# Designing a minibinder for a NusA-like factor

The target is a NusA-like transcription termination signal-binding factor from the DPANN group, possibly a single domain of it. The site is a largely helical surface where nonpolar side chains lie among charged and polar ones. A binder has to cover the greasy parts without burying polar groups that then lack a partner. All structures and changes in binding described here are computed, not measured.

Target sequence: MTTLKYDLEVLGYMNYFKRVTKLNPKDCFTAGESIVFFAPEGKAGLAIGKNGQNVALLQDKLKKNIKVMEFGDDAEKLIANYVFPLKPASISISERSGKRIIEIKFNYPRERRSLLANTQTKLKQLKTIVNRYHPEIADLRVLQ

Starting binder, 63 residues: MKEIPLKTDPYFTEEELDKEVDKIMEGVNKQFPELPPYTEEDEADNREIIRDYIIRYYKRIIN

Modelled complex:
Amino acid sequence: MTTLKYDLEVLGYMNYFKRVTKLNPKDCFTAGESIVFFAPEGKAGLAIGKNGQNVALLQDKLKKNIKVMEFGDDAEKLIANYVFPLKPASISISERSGKRIIEIKFNYPRERRSLLANTQTKLKQLKTIVNRYHPEIADLRVLQ
Amino acid sequence: MKEIPLKTDPYFTEEELDKEVDKIMEGVNKQFPELPPYTEEDEADNREIIRDYIIRYYKRIIN
């Protein structure tokens, strides 16, 4: 029988998140020097805490950069939650060469530039998140 | 894709799942030795977090 393998580190992070925030995380994973925590819908602000105190404590104790966002059941909601407070004009799925692509459009160029800033660090992280839950999505693109 | 209710999940019997959760709780409890021991309420919550993680992880490798 194949042994089921777990990331014990990630499970420890999830339990420590609970101790700090008093919320059960929906999921957690590491991305480089960052940990992404998924709070229950509507609870990201509570998880972050007043003046970011919970995130600051998590960052201090876990020695990683902390991202807290709300979980979303589908790719569109997940993307909308990630980019908050930016508000996309549209999030759509298209097919290109037989592959499913998500296309994100913003109403204003400054919003698009915000997502693409700093050598696309945010877009790269978003692609990782979408791939984790929706591996059928081949790519994410931000339209003009 | 819709989620299957946990009680009808064919991947583990409830007993098998509880045993796996116990093993993982032991490892997690050792990760942050500087913190005080978990209360009974904390342990119950932690068990539920770990149980849900195992079920989702198993669904990912099956699908």
């Amino acid at each position: 029988m194949t042994t089921l393998k777990y990331d014990l580190e990630v499970l420890g992070y999830m339990n420590y998140f609970k101790r700090v925030t008093k919320l059960n995380p929906k999921d957690c994973f590491t991305a480089g020097e960052s940990i992404v925590f998924f709070a229950p819908e509507g609870k990201a602000g509570l998880a972050i805490g007043k003046n970011g105190q919970n995130v600051a404590l998590l960052q201090d104790k876990l020695k990683k950069n902390i991202k807290v966002m709300e979980f979303g059941d589908d790719a569109e909601k997940l993307i909308a939650n990630y980019v908050f407070p930016l508000k996309p004009a549209s999030i759509s799925i298209s097919e290109r060469s037989g592959k499913r692509i998500i296309e994100i459009k913003f109403n204003y160029p400054r919003e698009r530039r915000s997502l693409l800033a700093n050598t696309q660090t945010k877009l790269k992280q978003l692609k990782t998140i979408v791939n984790r839950y929706h591996p059928e999505i081949a790519d994410l693109r931000v339209l003009q | 894709m819709k989620e299957i209710p946990l009680k009808t999940d064919p991947y583990f019997t409830e007993e098998e799942l509880d045993k796996e959760v116990d093993k993982i709780m032991e490892g997690v409890n050792k990760q942050f030795p500087e913190l005080p021991p978990y209360t009974e309420e904390d342990e119950a919550d932690n068990r539920e977090i770990i149980r849900d993680y195992i079920i989702r992880y198993y669904k990912r490798i099956i699908n």

Mutations are always in the binder. Each variant is built on, and compared with, the reference, meaning the best design so far. The first reference is the starting binder, which has no reliably modelled position on the target.

## 1. Y53R

Carrying Y53R, the binder is predicted to bind worse than the reference. The mutation replaces an aromatic ring in binder helix 2 with a flexible, positively charged side chain. Neither design docks convincingly, so the loss cannot be traced to a contact. Y53 stays.

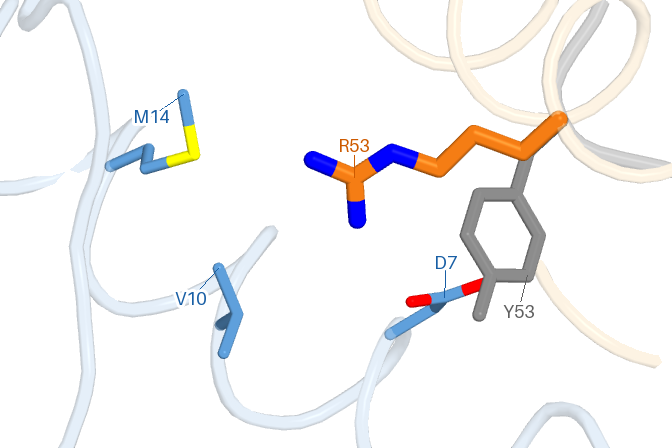
Y53R with target D7, V10 and M14; in close-ups the old side chain is gray, the new one orange and target residues blue. Each close-up shows one of several predicted models, with close polar atoms joined by dashes; only those that persist from model to model count as bonds in the text.

## 2. G27M and R56N

As for G27M with R56N, the binder ends up with about the same predicted binding. Methionine adds nonpolar bulk to helix 1, and asparagine removes a charge from helix 2. The placement remains uncertain, and the mutations could be individually neutral or cancel out. Neither is kept.

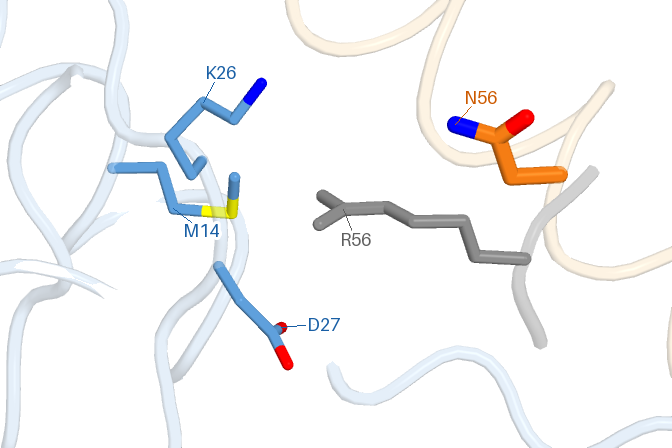
R56N with target M14, K26 and D27.

## 3. V28E and Y57R

The V28E, Y57R variant is predicted to bind less tightly than the reference. Each helix trades a largely hydrophobic side chain for a charged one, which is generally costlier to bury. Without a dependable pose, that is only a possible explanation. Both are dropped.

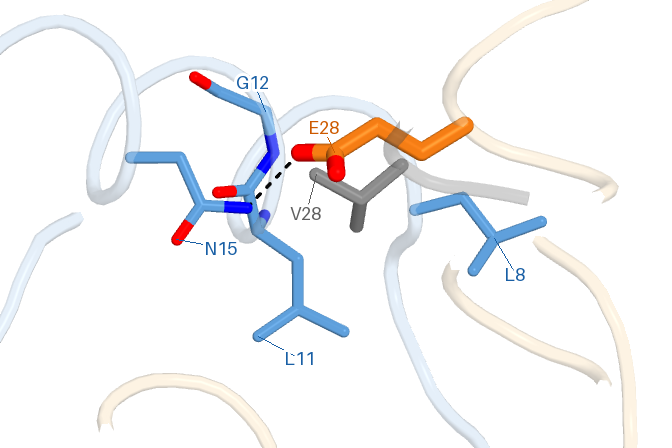
V28E with target L8, L11, G12 and N15.

## 4. E20M and Q31E

With E20M and Q31E, predicted binding is impaired. Helix 1 loses a negative charge at one position and gains one at another. The model places neither design securely, so contacts offer no explanation, and the reference stands.

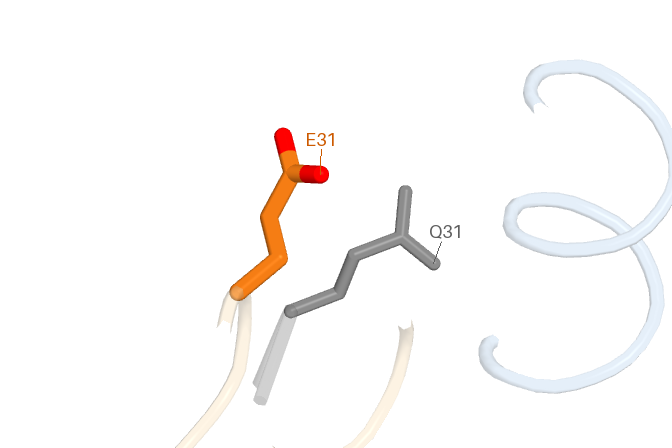
Q31E, with no target residue near enough to be drawn.

## 5. L35V

L35V leaves the binder with about the same predicted binding as before. This position, in the loop between the helices, stays hydrophobic but becomes shorter and branches closer to the backbone. The docking is still unresolved, and L35 is retained.

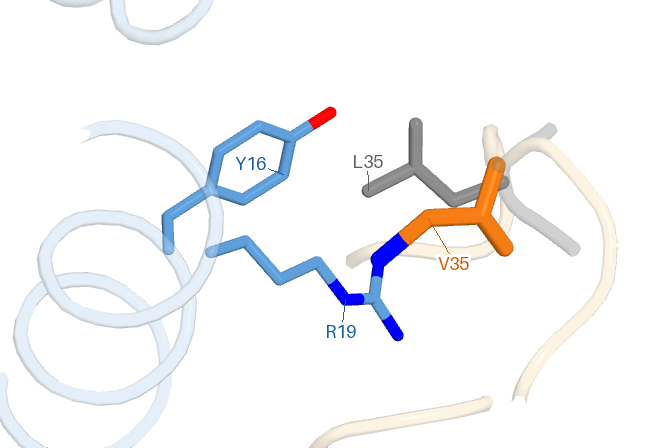
L35V with target Y16 and R19.

## 6. F12Y and Y53P

The F12Y, Y53P variant is expected to bind less tightly than the reference. F12Y adds a hydroxyl in a loop, while Y53P removes a ring from helix 2 and inserts a residue that tends to break helices. Both variants lacking Y53 fare worse, suggesting that the tyrosine is useful, though this pair does not isolate it and has no trustworthy pose. Neither mutation is kept.

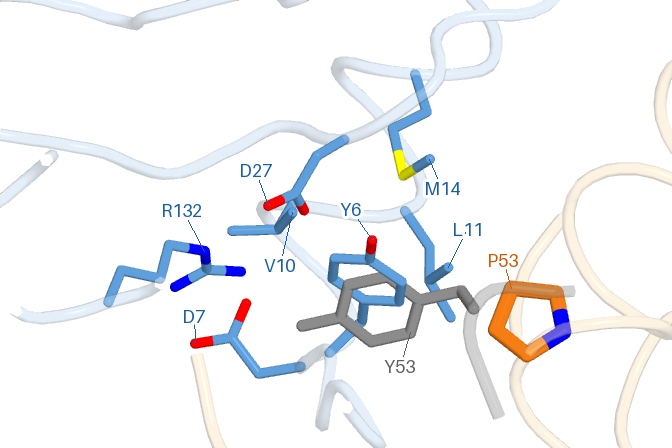
Y53P with target residues including Y6, D7, L11 and M14.

## 7. V28A and Y58F

Carrying V28A and Y58F, the binder is impaired in predicted binding. Helix 1 loses some hydrophobic bulk and helix 2 loses a hydroxyl able to form hydrogen bonds. With the complex still ill-defined, either could be responsible. The reference is unchanged.

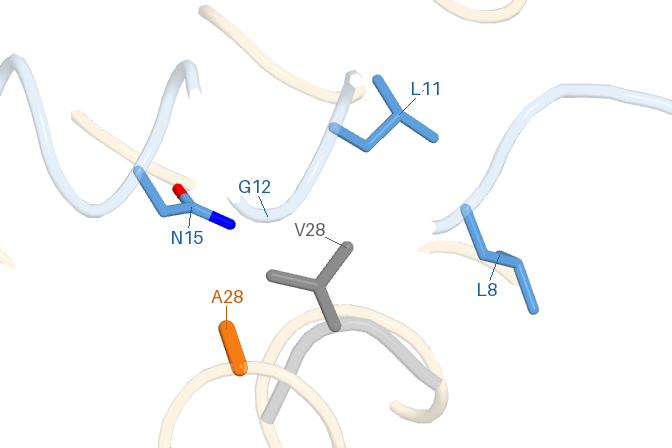
V28A with target L8, L11, G12 and N15.

## 8. Q31V and I54E

As for Q31V with I54E, the binder is predicted to end up binding worse. A polar position in helix 1 becomes nonpolar, and a nonpolar one in helix 2 becomes charged. No reliable contacts are available to explain the result, and both are set aside.

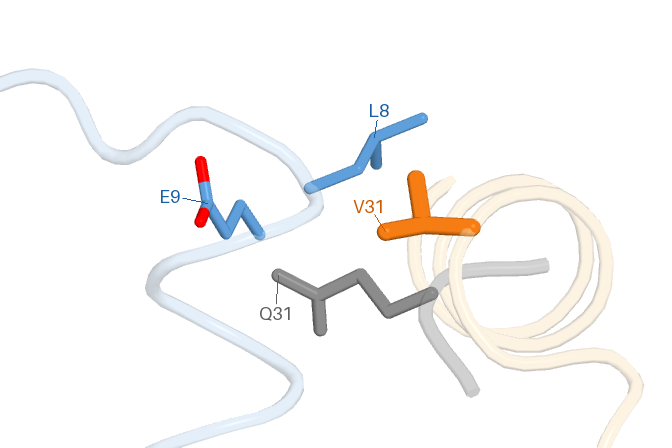
Q31V with target L8 and E9.

## 9. I4L and T8V

The I4L, T8V variant is predicted to bind more tightly and becomes the reference. The binder now has a well-defined pose, in which its Y57 lies against target L4, K5 and Y6 and its N46 against target N15.

Neither new side chain, both in the N-terminal loop, touches the target consistently. I4L moves a branch point and T8V replaces a hydroxyl with a methyl group. The pair may help the binder's own fold, but contacts do not explain the gain.

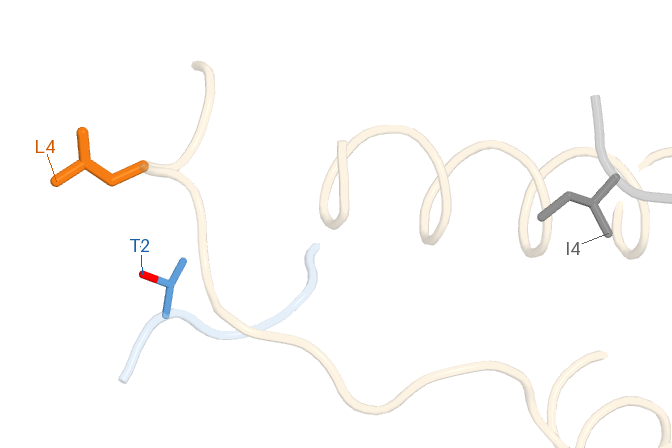
I4L with target T2.

## 10. N46R and Y57F

With N46R and Y57F, predicted binding is severely impaired, and the defined pose is lost. Both positions are in helix 2. In the reference, binder N46 rests on target N15, where a long, charged arginine may not fit. Binder Y57 covers target L4, K5 and Y6 and hydrogen-bonds to the K5 backbone; phenylalanine keeps the ring but lacks the hydroxyl. Either change could do the damage, and both are discarded.

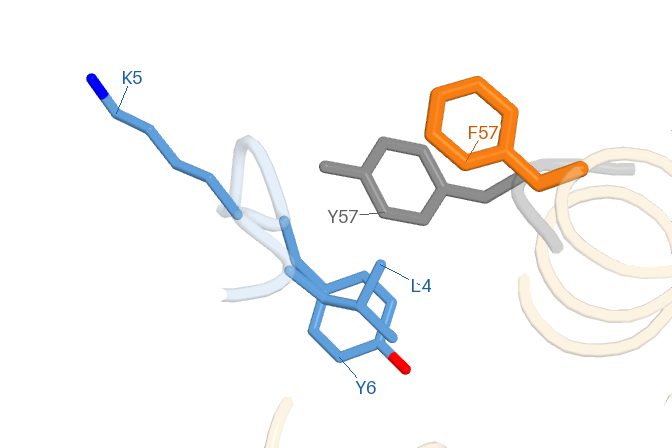
Y57F with target L4, K5 and Y6.

## 11. I24V

As for I24V, the binder ends up with far better predicted binding, and this becomes the reference. Both isoleucine and valine at this helix 1 position touch target Y6. Elsewhere, binder Y58 gains a hydrogen bond to target K5, while binder Y57 loses its contact with target L4 and its bond to the K5 backbone. Trimming one methyl group plausibly lets the helices settle differently around Y6 while keeping nonpolar contact with the ring.

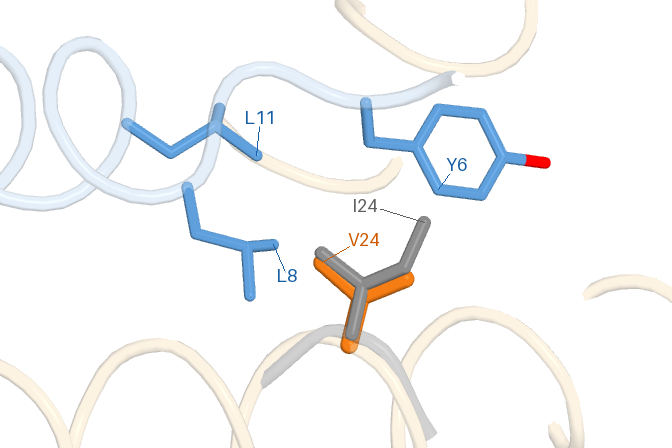
I24V with target Y6, L8 and L11.

## 12. Y38L

The Y38L variant is predicted to bind far less tightly than the reference. Binder Y38, in the connecting loop, lies against target Y16 and R19, whereas leucine reaches only R19. Binder F32 also shifts, leaving target E9 and meeting target L62. A flat aromatic ring probably suits the neighbouring tyrosine and arginine better than a branched aliphatic group does. Y38 stays.

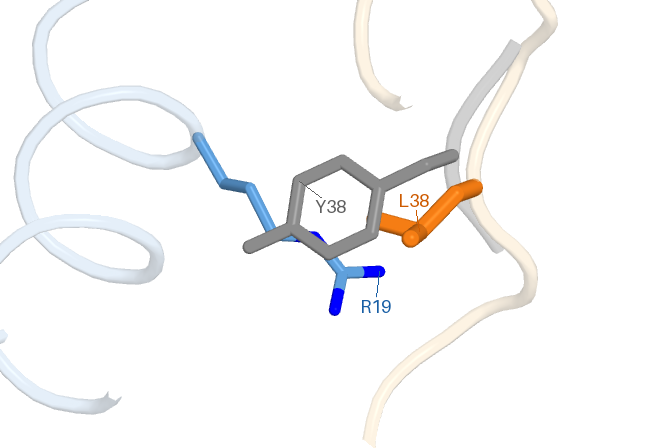
Y38L with target R19.

## 13. V28P and I54V

Carrying V28P and I54V, the binder is greatly impaired in predicted binding and no longer docks reliably. In the reference, binder V28 sits against target L8 and L11, and binder I54 against target Y6. Proline may distort helix 1 just where it meets the leucines, and the shorter valine may loosen the fit of helix 2 against Y6. Their effects cannot be separated, and neither is kept.

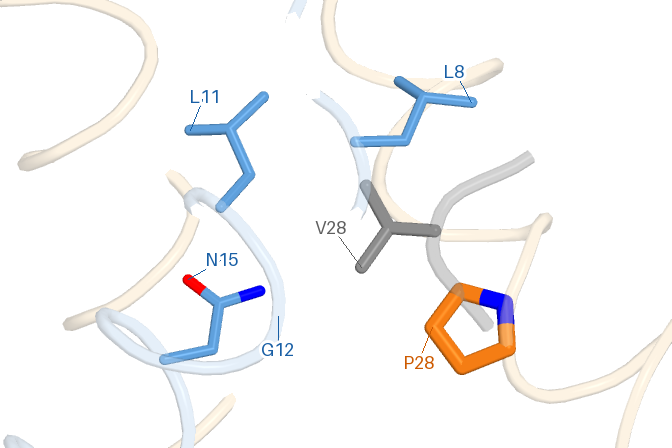
V28P with target L8, L11, G12 and N15.

## 14. P37Y

P37Y leaves the binder with worse predicted binding. The backbone of binder P37 accepts a hydrogen bond from target R19, while the tyrosine makes no lasting contact. Binder L35 and I49 gain contact with target N15, but binder I50 leaves target L11. Proline's rigidity likely holds the loop so that its carbonyl faces the arginine. P37 is retained.

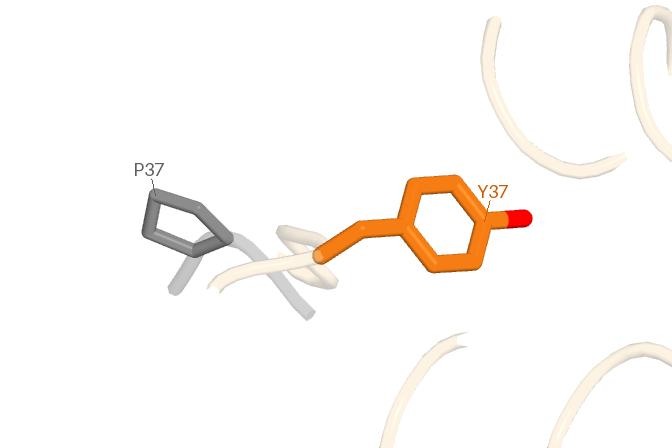
P37Y, with no target residue close enough to show.

## 15. D42E and K59E

The D42E, K59E variant is predicted to bind more tightly and becomes the reference. Both positions are in helix 2. Glutamate at 42, like aspartate, lies against target R19 and forms a salt bridge with it, and position 59 stays clear of the target either way. The longer acid may reach R19 more comfortably, or the added negative charge may suit this lysine- and arginine-bearing site. The contacts do not show which mutation helps.

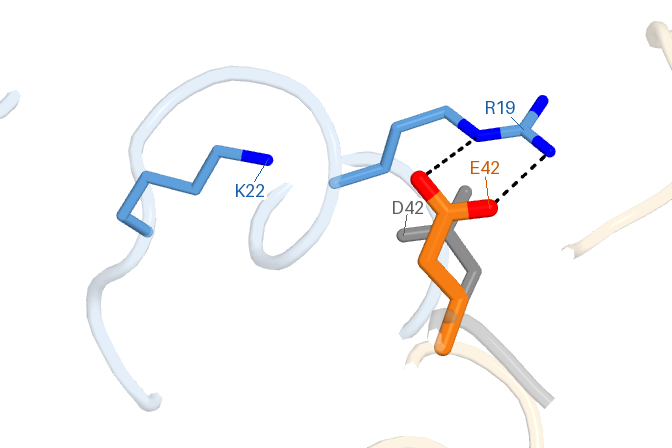
D42E with target R19 and K22.

## 16. V24A and E42W

With V24A and E42W, predicted binding is heavily impaired. Alanine still touches target Y6 but offers less surface, and tryptophan lies against target R19 without a salt bridge. Binder V28 and Q31 lose target L8, and the binder P36 backbone loses its hydrogen bond to R19. New contacts, from binder F32 and E34 to target Y16 and from binder I49 to target P25, evidently do not compensate. Either mutation could drive this rearrangement, and both are dropped.

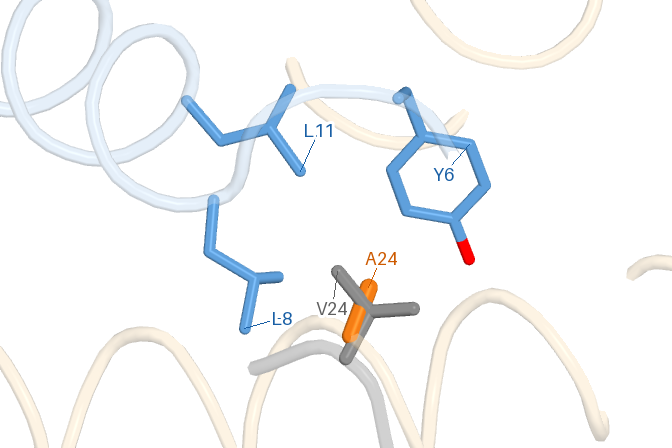
V24A with target Y6, L8 and L11.

## 17. E20V and R60E

As for E20V with R60E, the binder is predicted to end up binding far worse. Binder E20, in helix 1, touches and hydrogen-bonds to target Y6, and valine does neither. R60E removes a positive charge close to target R132, which looks favorable in principle, but the glutamate only grazes target M1 to L4.

Binder V24 also loses target Y6, and binder I50 loses target L11. Binder Y53 moves its backbone hydrogen bond from target D7 to Y6 and gains contact with target K5. A weakened hold on Y6 is a plausible cause, though E20V is not tested alone. The reference stands.

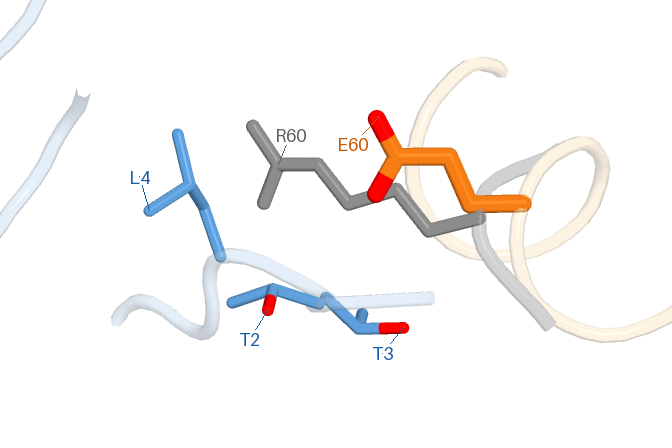
R60E with target T2, T3 and L4.

## 18. Y38F

The Y38F variant is predicted to bind less tightly than the reference. Both rings lie against target R19, so the contacts do not explain the difference. Alongside the larger loss with leucine on an earlier reference, this suggests that both the ring and its hydroxyl contribute, although no hydrogen bond from that hydroxyl to the target is seen. Y38 stays.

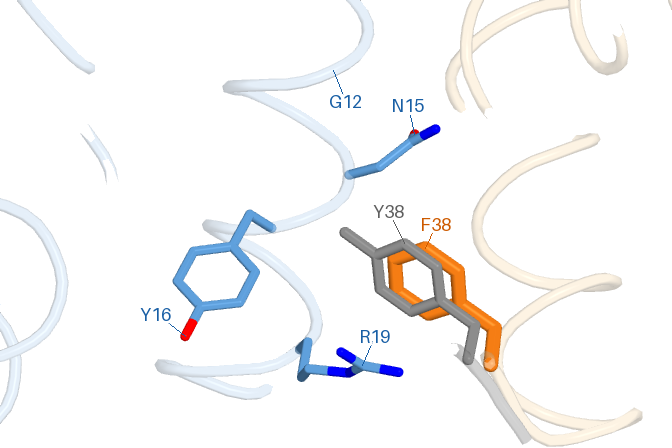
Y38F with target G12, N15, Y16 and R19.

## 19. E42V and I49Y

Carrying E42V and I49Y, the binder is sharply impaired in predicted binding, and its placement becomes uncertain. Valine cannot form the salt bridge that binder E42 makes with target R19. Tyrosine may be too bulky where binder I49 fits against target M14 and K18. Both variants that remove the acid at 42 fare far worse, but each carries another mutation. Neither change is kept.

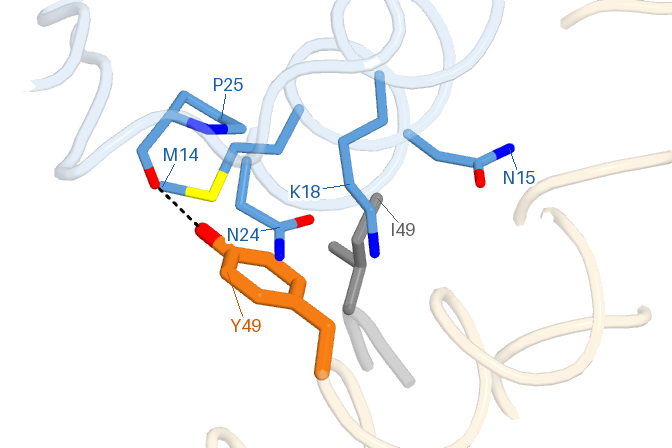
I49Y with target M14, N15, K18, N24 and P25.

## What the predictions favor

The best design is variant 15, which carries I4L, T8V, I24V, D42E and K59E. Its modelled interface is well defined, and it is predicted to bind far better than the start.

Final binder: MKELPLKVDPYFTEEELDKEVDKVMEGVNKQFPELPPYTEEEEADNREIIRDYIIRYYERIIN

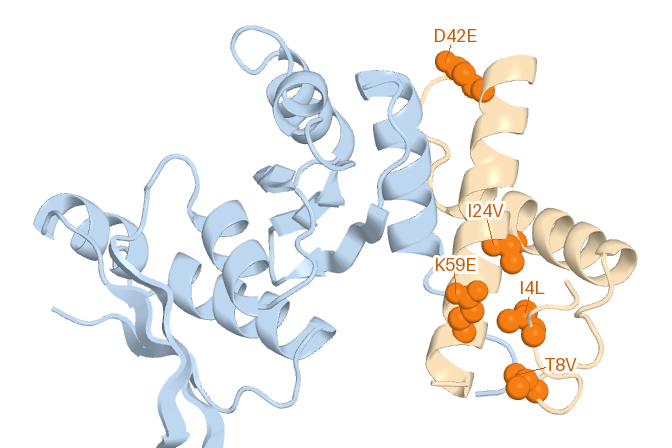
The final complex, with the target pale blue, the binder pale orange and side chains that differ from the start as orange spheres.

The predictions favor enclosing target Y6 with both binder helices. Binder V24, Y53, I54 and Y57 supply nonpolar surface, while E20 and Y58 also hydrogen-bond to it. Size matters at 24, where valine is clearly preferred to isoleucine. Binder Y53 and Y58 add hydrogen bonds to the target D7 backbone and to target K5, respectively.

Along the target helix, the modelled interface is mostly hydrophobic. Binder V28, I50 and Y53 cover target L8 and L11 between them, binder F32 lies over target E9, G12 and Y13, binder L35 meets target Y16, and binder I49 meets target M14 and K18. Polar binder residues Q31, D45 and N46 rest on target L8, K18 and N15, respectively.

At target R19, the predictions favor an acid at binder position 42, tyrosine at 38, and backbone carbonyls presented by P36 and P37. They disfavor replacing P37, Y38 or Y53. On the weaker evidence of paired mutations, they also disfavor prolines within the helices, charges at hydrophobic interface positions, added bulk at 46 or 49, and loss of the acid at 20 or 42. Binder R60 remains close to target R132, and whether relieving that repulsion alone would help is untested.